The binder covered a surface where a helix, several loops and neighbouring strands met, mixing hydrophobic side chains with polar and charged ones. That surface belonged to an SRPBCC family protein from Actinomycetota, possibly one domain of it, and the binder was a nanobody. Every structure and binding effect described here was computed, not measured.

Target: MAESVKDSIDISATAEEIFDVATDFEKYPEWNPQIKKVKILETDEDGYATEVWFEVDAKVRKVKYTLEYDYSKWPKGYSWKLVEGDVKKLSGSYKFDEFEDVTDVTYQLSIDPGFSVPGFLKRQGEKQIVKGALEDLKKRVEKG

Starting nanobody: EVQLVESGGGLVQAGGSLRLSCVASGITVETTILAWYRQPPGNERDWVATIMGSSTHYADSVKGRFTVSRDNAKNTLYLQMNSLEPEDTATYYCWDVGKFIWGQGTLVTVSS

Co-folded model of the target and the binder:
Amino acid sequence: MAESVKDSIDISATAEEIFDVATDFEKYPEWNPQIKKVKILETDEDGYATEVWFEVDAKVRKVKYTLEYDYSKWPKGYSWKLVEGDVKKLSGSYKFDEFEDVTDVTYQLSIDPGFSVPGFLKRQGEKQIVKGALEDLKKRVEKG
Amino acid sequence: EVQLVESGGGLVQAGGSLRLSCVASGITVETTILAWYRQPPGNERDWVATIMGSSTHYADSVKGRFTVSRDNAKNTLYLQMNSLEPEDTATYYCWDVGKFIWGQGTLVTVSS
């Protein structure tokens, strides 16, 4: 089966603390160096952002997309998918498995950039993105 | 800040050779998965070659004619293109797959 790429990391925080950092989208430019602009387009009745627009600096050009978020598994995780943008498909999820003061955070990602990418290269690119995202989140949660 | 700058393109006769360079900053080419892509006039970007650790991979259309390599001291990725054909005419791009970052491209024109 064609599958998304996933990886995990342990973060010394509760699932709710991690969830709150990961969904504070307007703060992303403070700790995600490629994310330049974020706009919250819609929120649910509890104030969580359900549609978020992003602009990512790919140097020669900017990459823009809008993601729709599903929080039905709060605080154990959430998922997202592409509404529209400069990629053909984009989906992913966080899963938070808390035990005592440590949470195992699993990040899953699948991207179709809209141009031909050999499968081995696509998976490797997704692995690098996933690893970087997990390391950045851990740093933000534990140190910031 | 990550930057990729391609150079070495130009006009060359069929059967000729060119070496393209991609100078990187903000990343280390030795540890980064980098790819060469090309965009023929009026067409979409096509994958050409990838370097990944000690492994290299090539599209079937260039296998045996093109060689990807790097110089870690100069933080530079190379594409040696031999036995060039008119179908190789394209703008060639260096791509950091993990950061989704492209260079600005360098034009290669192969005349018959």

Numbering runs sequentially along each chain rather than by an antibody scheme, and residues are the nanobody's unless assigned to the target. At the outset, Trp47, Thr50, Met52 and His57 gathered around target Phe120, while Tyr37, Trp95, Phe100 and Trp102 met target Phe115. Each step modified the current lead, initially this starting design, and was compared with it.

The first step was p.Gly98Asp/p.Ile101Val, and the predicted call was much worse. In CDR3, Gly98 had grazed target Gly125, Gln128 and Ile129, and Ile101 had rested against target Ala58 and Lys59. The variant could not be placed reliably. Burying a charge against the helix may have been costly, though the shorter valine could also have contributed.

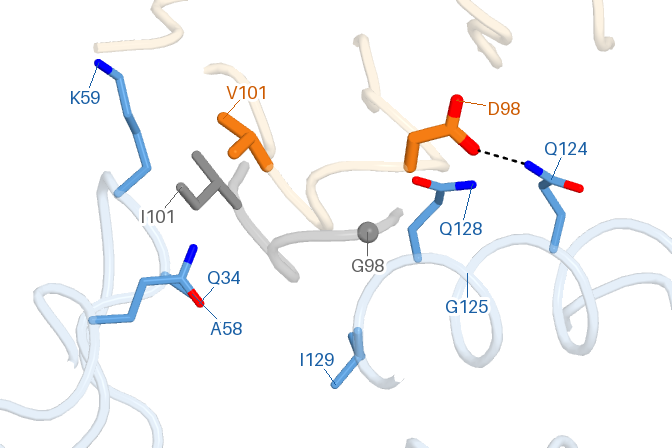
Close-up of p.Gly98Asp/p.Ile101Val with target Ala58, Lys59, Gly125, Gln128 and Ile129, showing old side chains in gray, new ones in orange and target residues in blue. Dashes in these pictures mark polar contacts in a single prediction; some don't hold up in repeat predictions, and the text doesn't count them.

Next came p.Lys99Val/p.Phe100Glu, predicted to reduce binding sharply. Lys99 had made a backbone hydrogen bond to target Gln34, and Phe100 had lain against target Pro113 and Phe115. No trustworthy binding geometry emerged. Glutamate seemed a poor partner for those nonpolar rings, although its effect was not isolated.

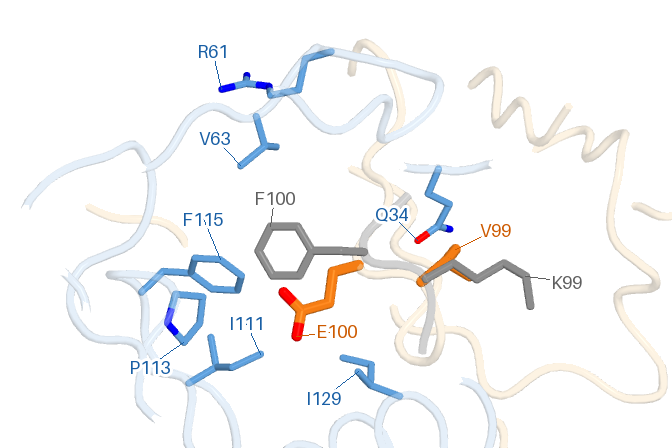
Close-up of p.Lys99Val/p.Phe100Glu with target Gln34, Pro113 and Phe115.

Against the target, p.Ala35Thr/p.Phe100Tyr made for a better binder in the model. In CDR1, Ala35 had only brushed target Leu121, whereas the larger threonine packed against it. Tyr100 kept target Pro113 and exchanged target Phe115 for Ile111 and Ile129. Fuller packing at either site may have outweighed a new like-charge approach between Arg45 and target Arg61. This variant became the current lead.

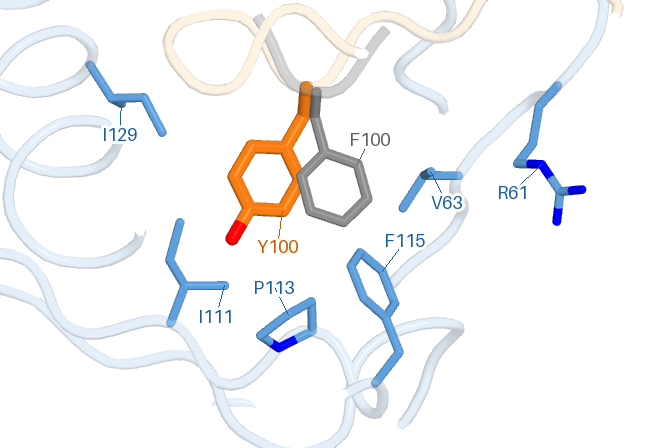
Close-up of p.Phe100Tyr with target Ile111, Pro113, Phe115 and Ile129.

Binding-wise, the p.Thr50Met/p.Lys99Thr variant was predicted to be severely impaired. Met50, in CDR2, added target Leu121 to its contact with Phe120, and Thr99 preserved the backbone hydrogen bond to target Gln34. Thr32 gained a hydrogen bond to target Gln128, but Met52 lost target Phe120. The long methionine may have crowded its neighbour, though the contacts hardly explained so large a drop.

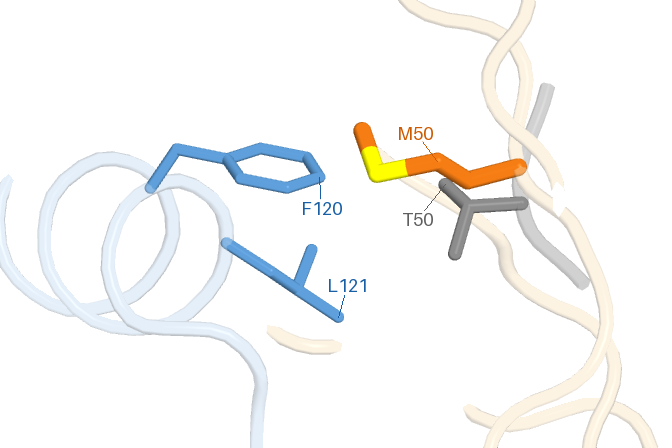
Close-up of p.Thr50Met with target Phe120 and Leu121.

For p.Thr31Lys, the predicted call was no real difference. Both residues merely skimmed target Gln128, suggesting that this CDR1 position was too peripheral for the added charge to matter. The current lead stayed.

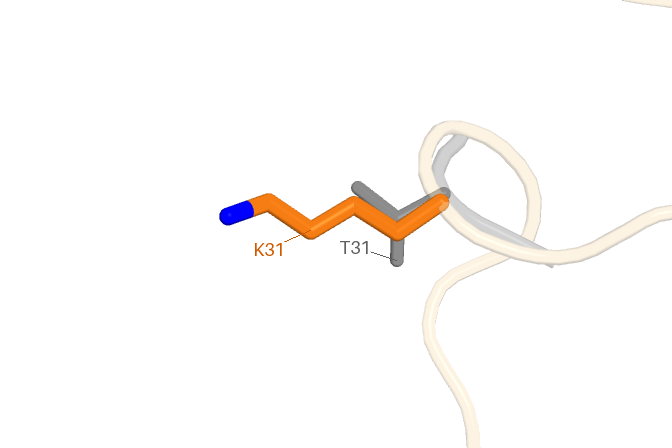
Close-up of p.Thr31Lys, with no target residue near enough to be drawn.

The following step, p.His57Arg/p.Trp95Tyr, was predicted to weaken binding greatly. His57 had leaned on target Phe120, and Trp95 had covered target Phe115 and Val117. The variant found no dependable position. Introducing a flexible charge and shrinking an aromatic ring could each have disturbed this hydrophobic region.

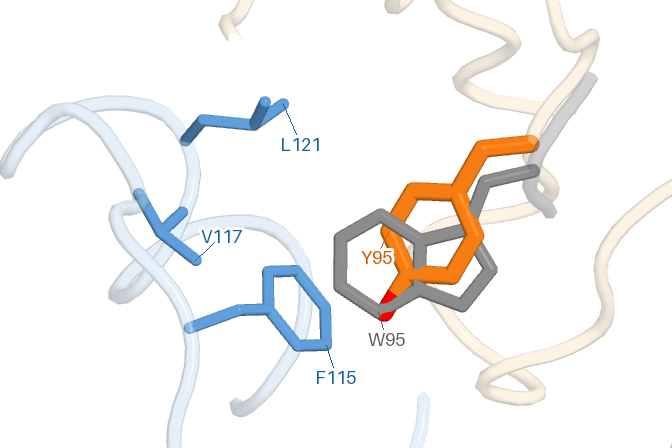
Close-up of p.Trp95Tyr with target Phe115, Val117 and Leu121.

With p.Ile33Leu, the model gave an essentially unchanged binder. In CDR1, isoleucine had contacted target Gln124 and Gln128, while leucine contacted target Leu121 and Gln124. An equally large hydrophobic side chain apparently traded one helix contact for another, and Ile33 was retained.

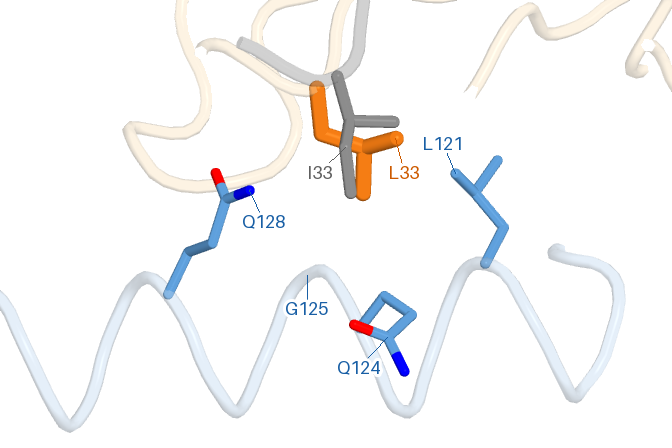
Close-up of p.Ile33Leu with target Leu121, Gln124 and Gln128.

Predicted binding of the p.Thr31Ser/p.Tyr100His variant was impaired. Ser31 lost the faint touch on target Gln128, and His100 kept target Ile129 but gave up Ile111 and Pro113. Thr50 also slipped off target Phe120. Since position 31 had tolerated lysine, the smaller, more polar ring at 100 was the likelier cause.

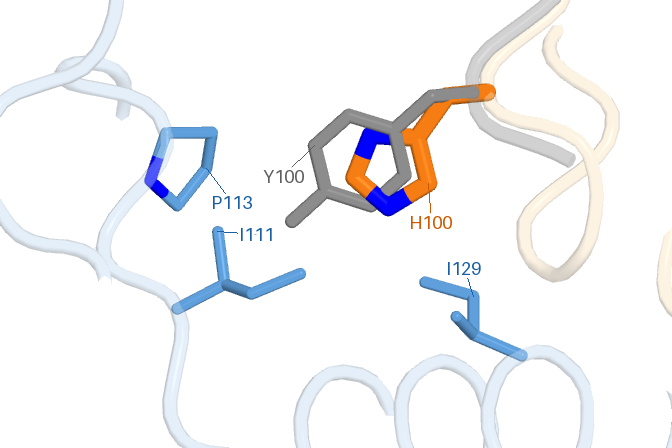
Close-up of p.Tyr100His with target Ile111, Pro113 and Ile129.

For p.Thr35Val/p.Val97Thr, the computed call was far worse. Both original residues had packed against target Leu121, with Val97 also reaching target Gly125, and the variant's placement was uncertain. These substitutions nearly preserved shape while swapping hydroxyl and methyl groups, so the location of polarity probably mattered.

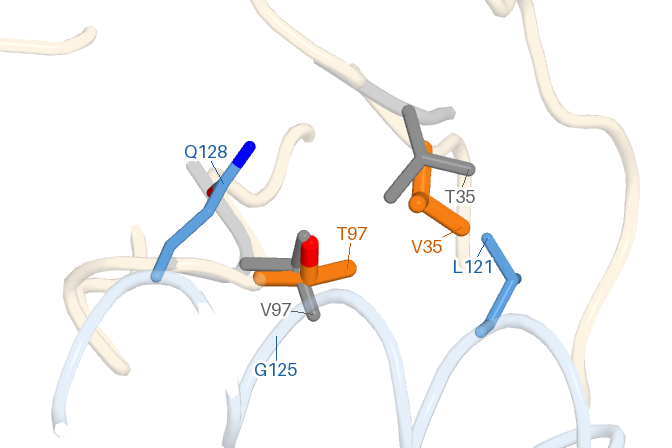
Close-up of p.Thr35Val/p.Val97Thr with target Leu121, Gly125 and Gln128.

Then came p.Thr50Val/p.Gly98Leu, predicted to enhance binding. Val50 held target Phe120 and added Leu121, while Leu98 packed against target Gly125, Gln128 and Ile129, which glycine had scarcely reached. Either could have helped by burying more nonpolar surface.

Elsewhere, Glu1 switched its salt bridge from target Lys59 to Lys36, and Val2 formed backbone-to-backbone hydrogen bonds with target Asp57 and Lys59. Val97 lost target Gly125, and Lys99 lost its hydrogen bond to target Gln34. Both substitutions entered the current lead.

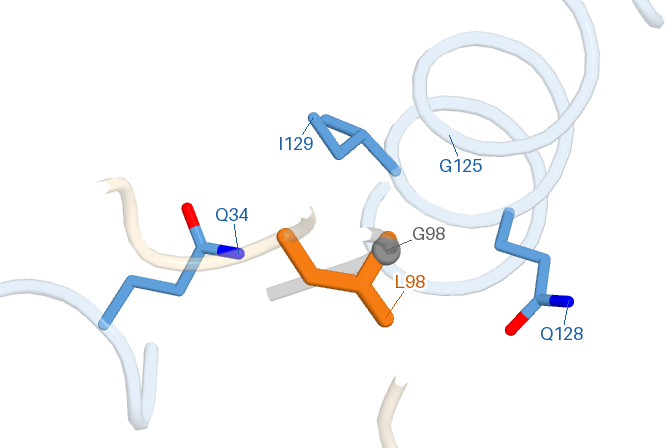
Close-up of p.Gly98Leu with target Gly125, Gln128 and Ile129.

In the model, p.Thr35Tyr/p.Leu98Met made for a much poorer binder. Thr35 and Leu98 had both fitted against the target helix, and their replacements left no convincing complex. Tyrosine may have been too bulky beside target Leu121, or methionine a poorer match than branched leucine.

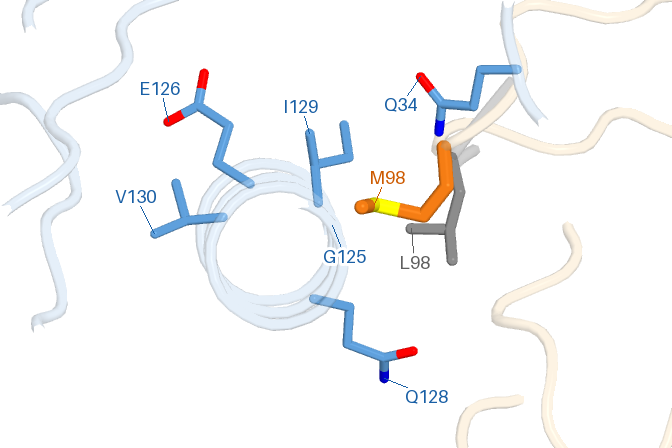
Close-up of p.Leu98Met, laid onto the earlier design's pose, with target Gly125, Gln128 and Ile129.

The p.Lys99Ala/p.Tyr100Phe variant was heavily impaired in predicted binding. In the current lead, Lys99 had hydrogen-bonded to the backbone of target Pro33, whereas alanine only grazed target Gln34. Tyr100 had contacted target Val87, Ile111 and Pro113, of which phenylalanine kept only Ile111. Val2 lost its backbone bonds, and Glu1 returned to target Lys59. Trimming both side chains apparently loosened the wider interface.

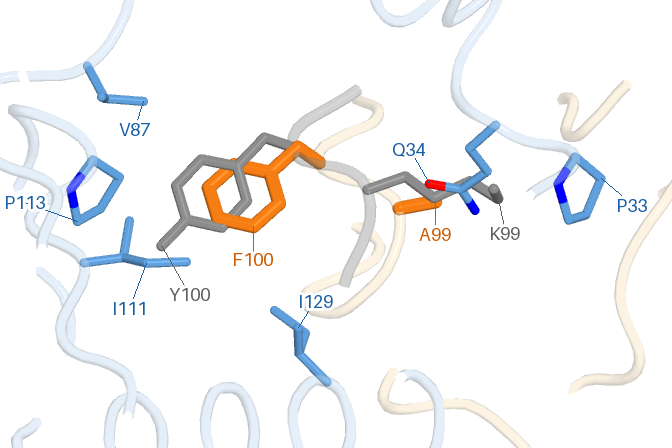
Close-up of p.Lys99Ala/p.Tyr100Phe with target Pro33, Gln34, Val87, Ile111 and Pro113.

For p.Ile33Thr/p.Thr35Gly, the predicted call was considerably worse. The original pair had covered target Leu121, Gln124 and Gln128, and the variant could not be positioned with confidence. Both substitutions removed bulk, plausibly leaving CDR1 too little surface against the helix.

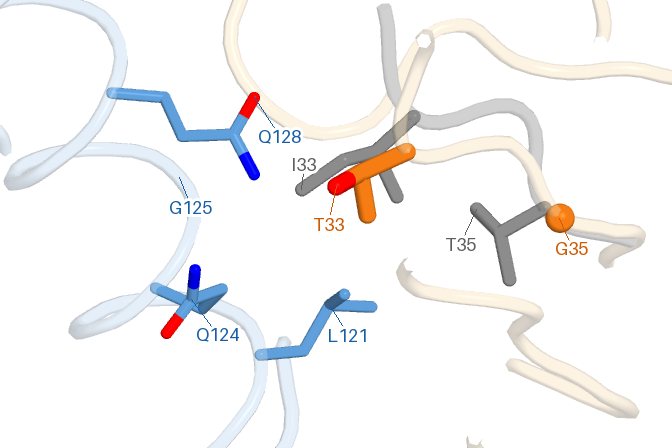
Close-up of p.Ile33Thr/p.Thr35Gly, laid onto the earlier design's pose, with target Leu121, Gln124 and Gln128.

On its own, p.Ile33Asn was predicted to reduce binding drastically. Isoleucine's packing against target Gln124 and Gln128 gave way to an unreliable model. Given leucine's tolerance and the threonine variant's decline, position 33 seemed to need hydrophobic bulk, even opposite polar glutamines.

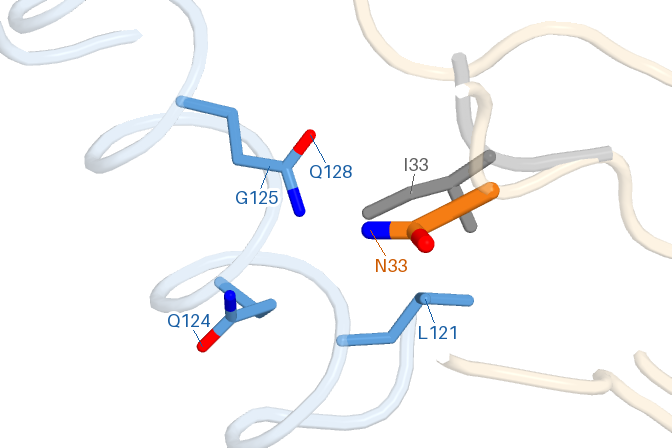
Close-up of p.Ile33Asn, laid onto the earlier design's pose, with target Gln124 and Gln128.

Against the target, p.Lys99Thr made for a better predicted binder. Threonine replaced lysine's hydrogen bond to the backbone of target Pro33 with packing against target Gln34. Glu1 gained a backbone hydrogen bond to target Asp57 and Tyr100 reached target Val63, while Gln3 left target Val60. The compact side chain may have let CDR3 settle more closely, and it was kept. Its earlier poor showing therefore probably reflected the accompanying Met50 or the different background.

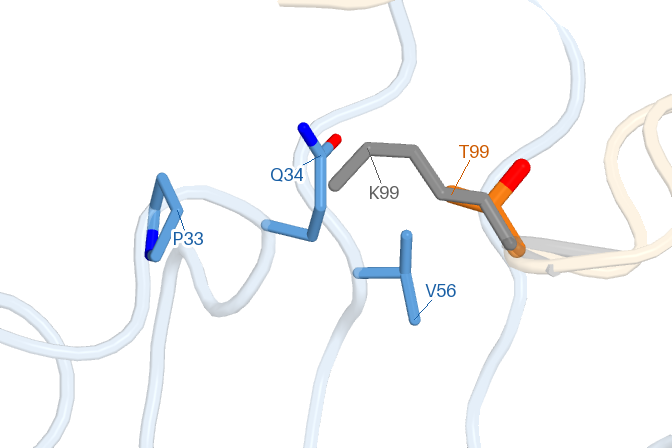
Close-up of p.Lys99Thr with target Pro33, Gln34 and Val56.

The best design overall carried p.Ala35Thr/p.Thr50Val/p.Gly98Leu/p.Lys99Thr/p.Phe100Tyr. It was predicted to bind far better than the starting nanobody, with a confidently modelled interface.

Final nanobody: EVQLVESGGGLVQAGGSLRLSCVASGITVETTILTWYRQPPGNERDWVAVIMGSSTHYADSVKGRFTVSRDNAKNTLYLQMNSLEPEDTATYYCWDVLTYIWGQGTLVTVSS

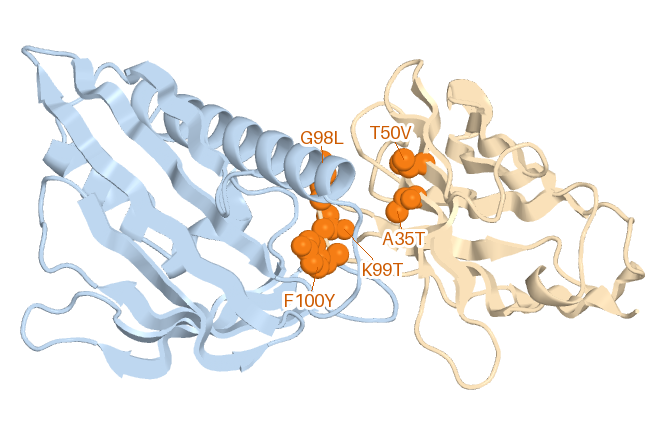
The whole final complex, with the target pale blue, the binder pale orange and side chains that differ from the start as orange spheres.

For this target, the predictions favored close, mostly hydrophobic coverage of the helix: isoleucine or leucine at 33, a compact threonine at 35, valines at 50 and 97, and leucine at 98. Trp47, Met52 and His57 remained around target Phe120, and Tyr37, Trp95 and Trp102 around target Phe115. Tyrosine at 100 suited target Val63, Val87, Ile111 and Pro113, threonine at 99 suited target Gln34, and the nanobody's N-terminus supplied polar bonds to target Lys36, Asp57 and Lys59.

The clearest thing to avoid was a small polar residue at 33. On evidence from paired substitutions only, the predictions also disfavored acids at 98 or 100, histidine at 100, methionine at 50, glycine or tyrosine at 35, and changing His57 and Trp95 together.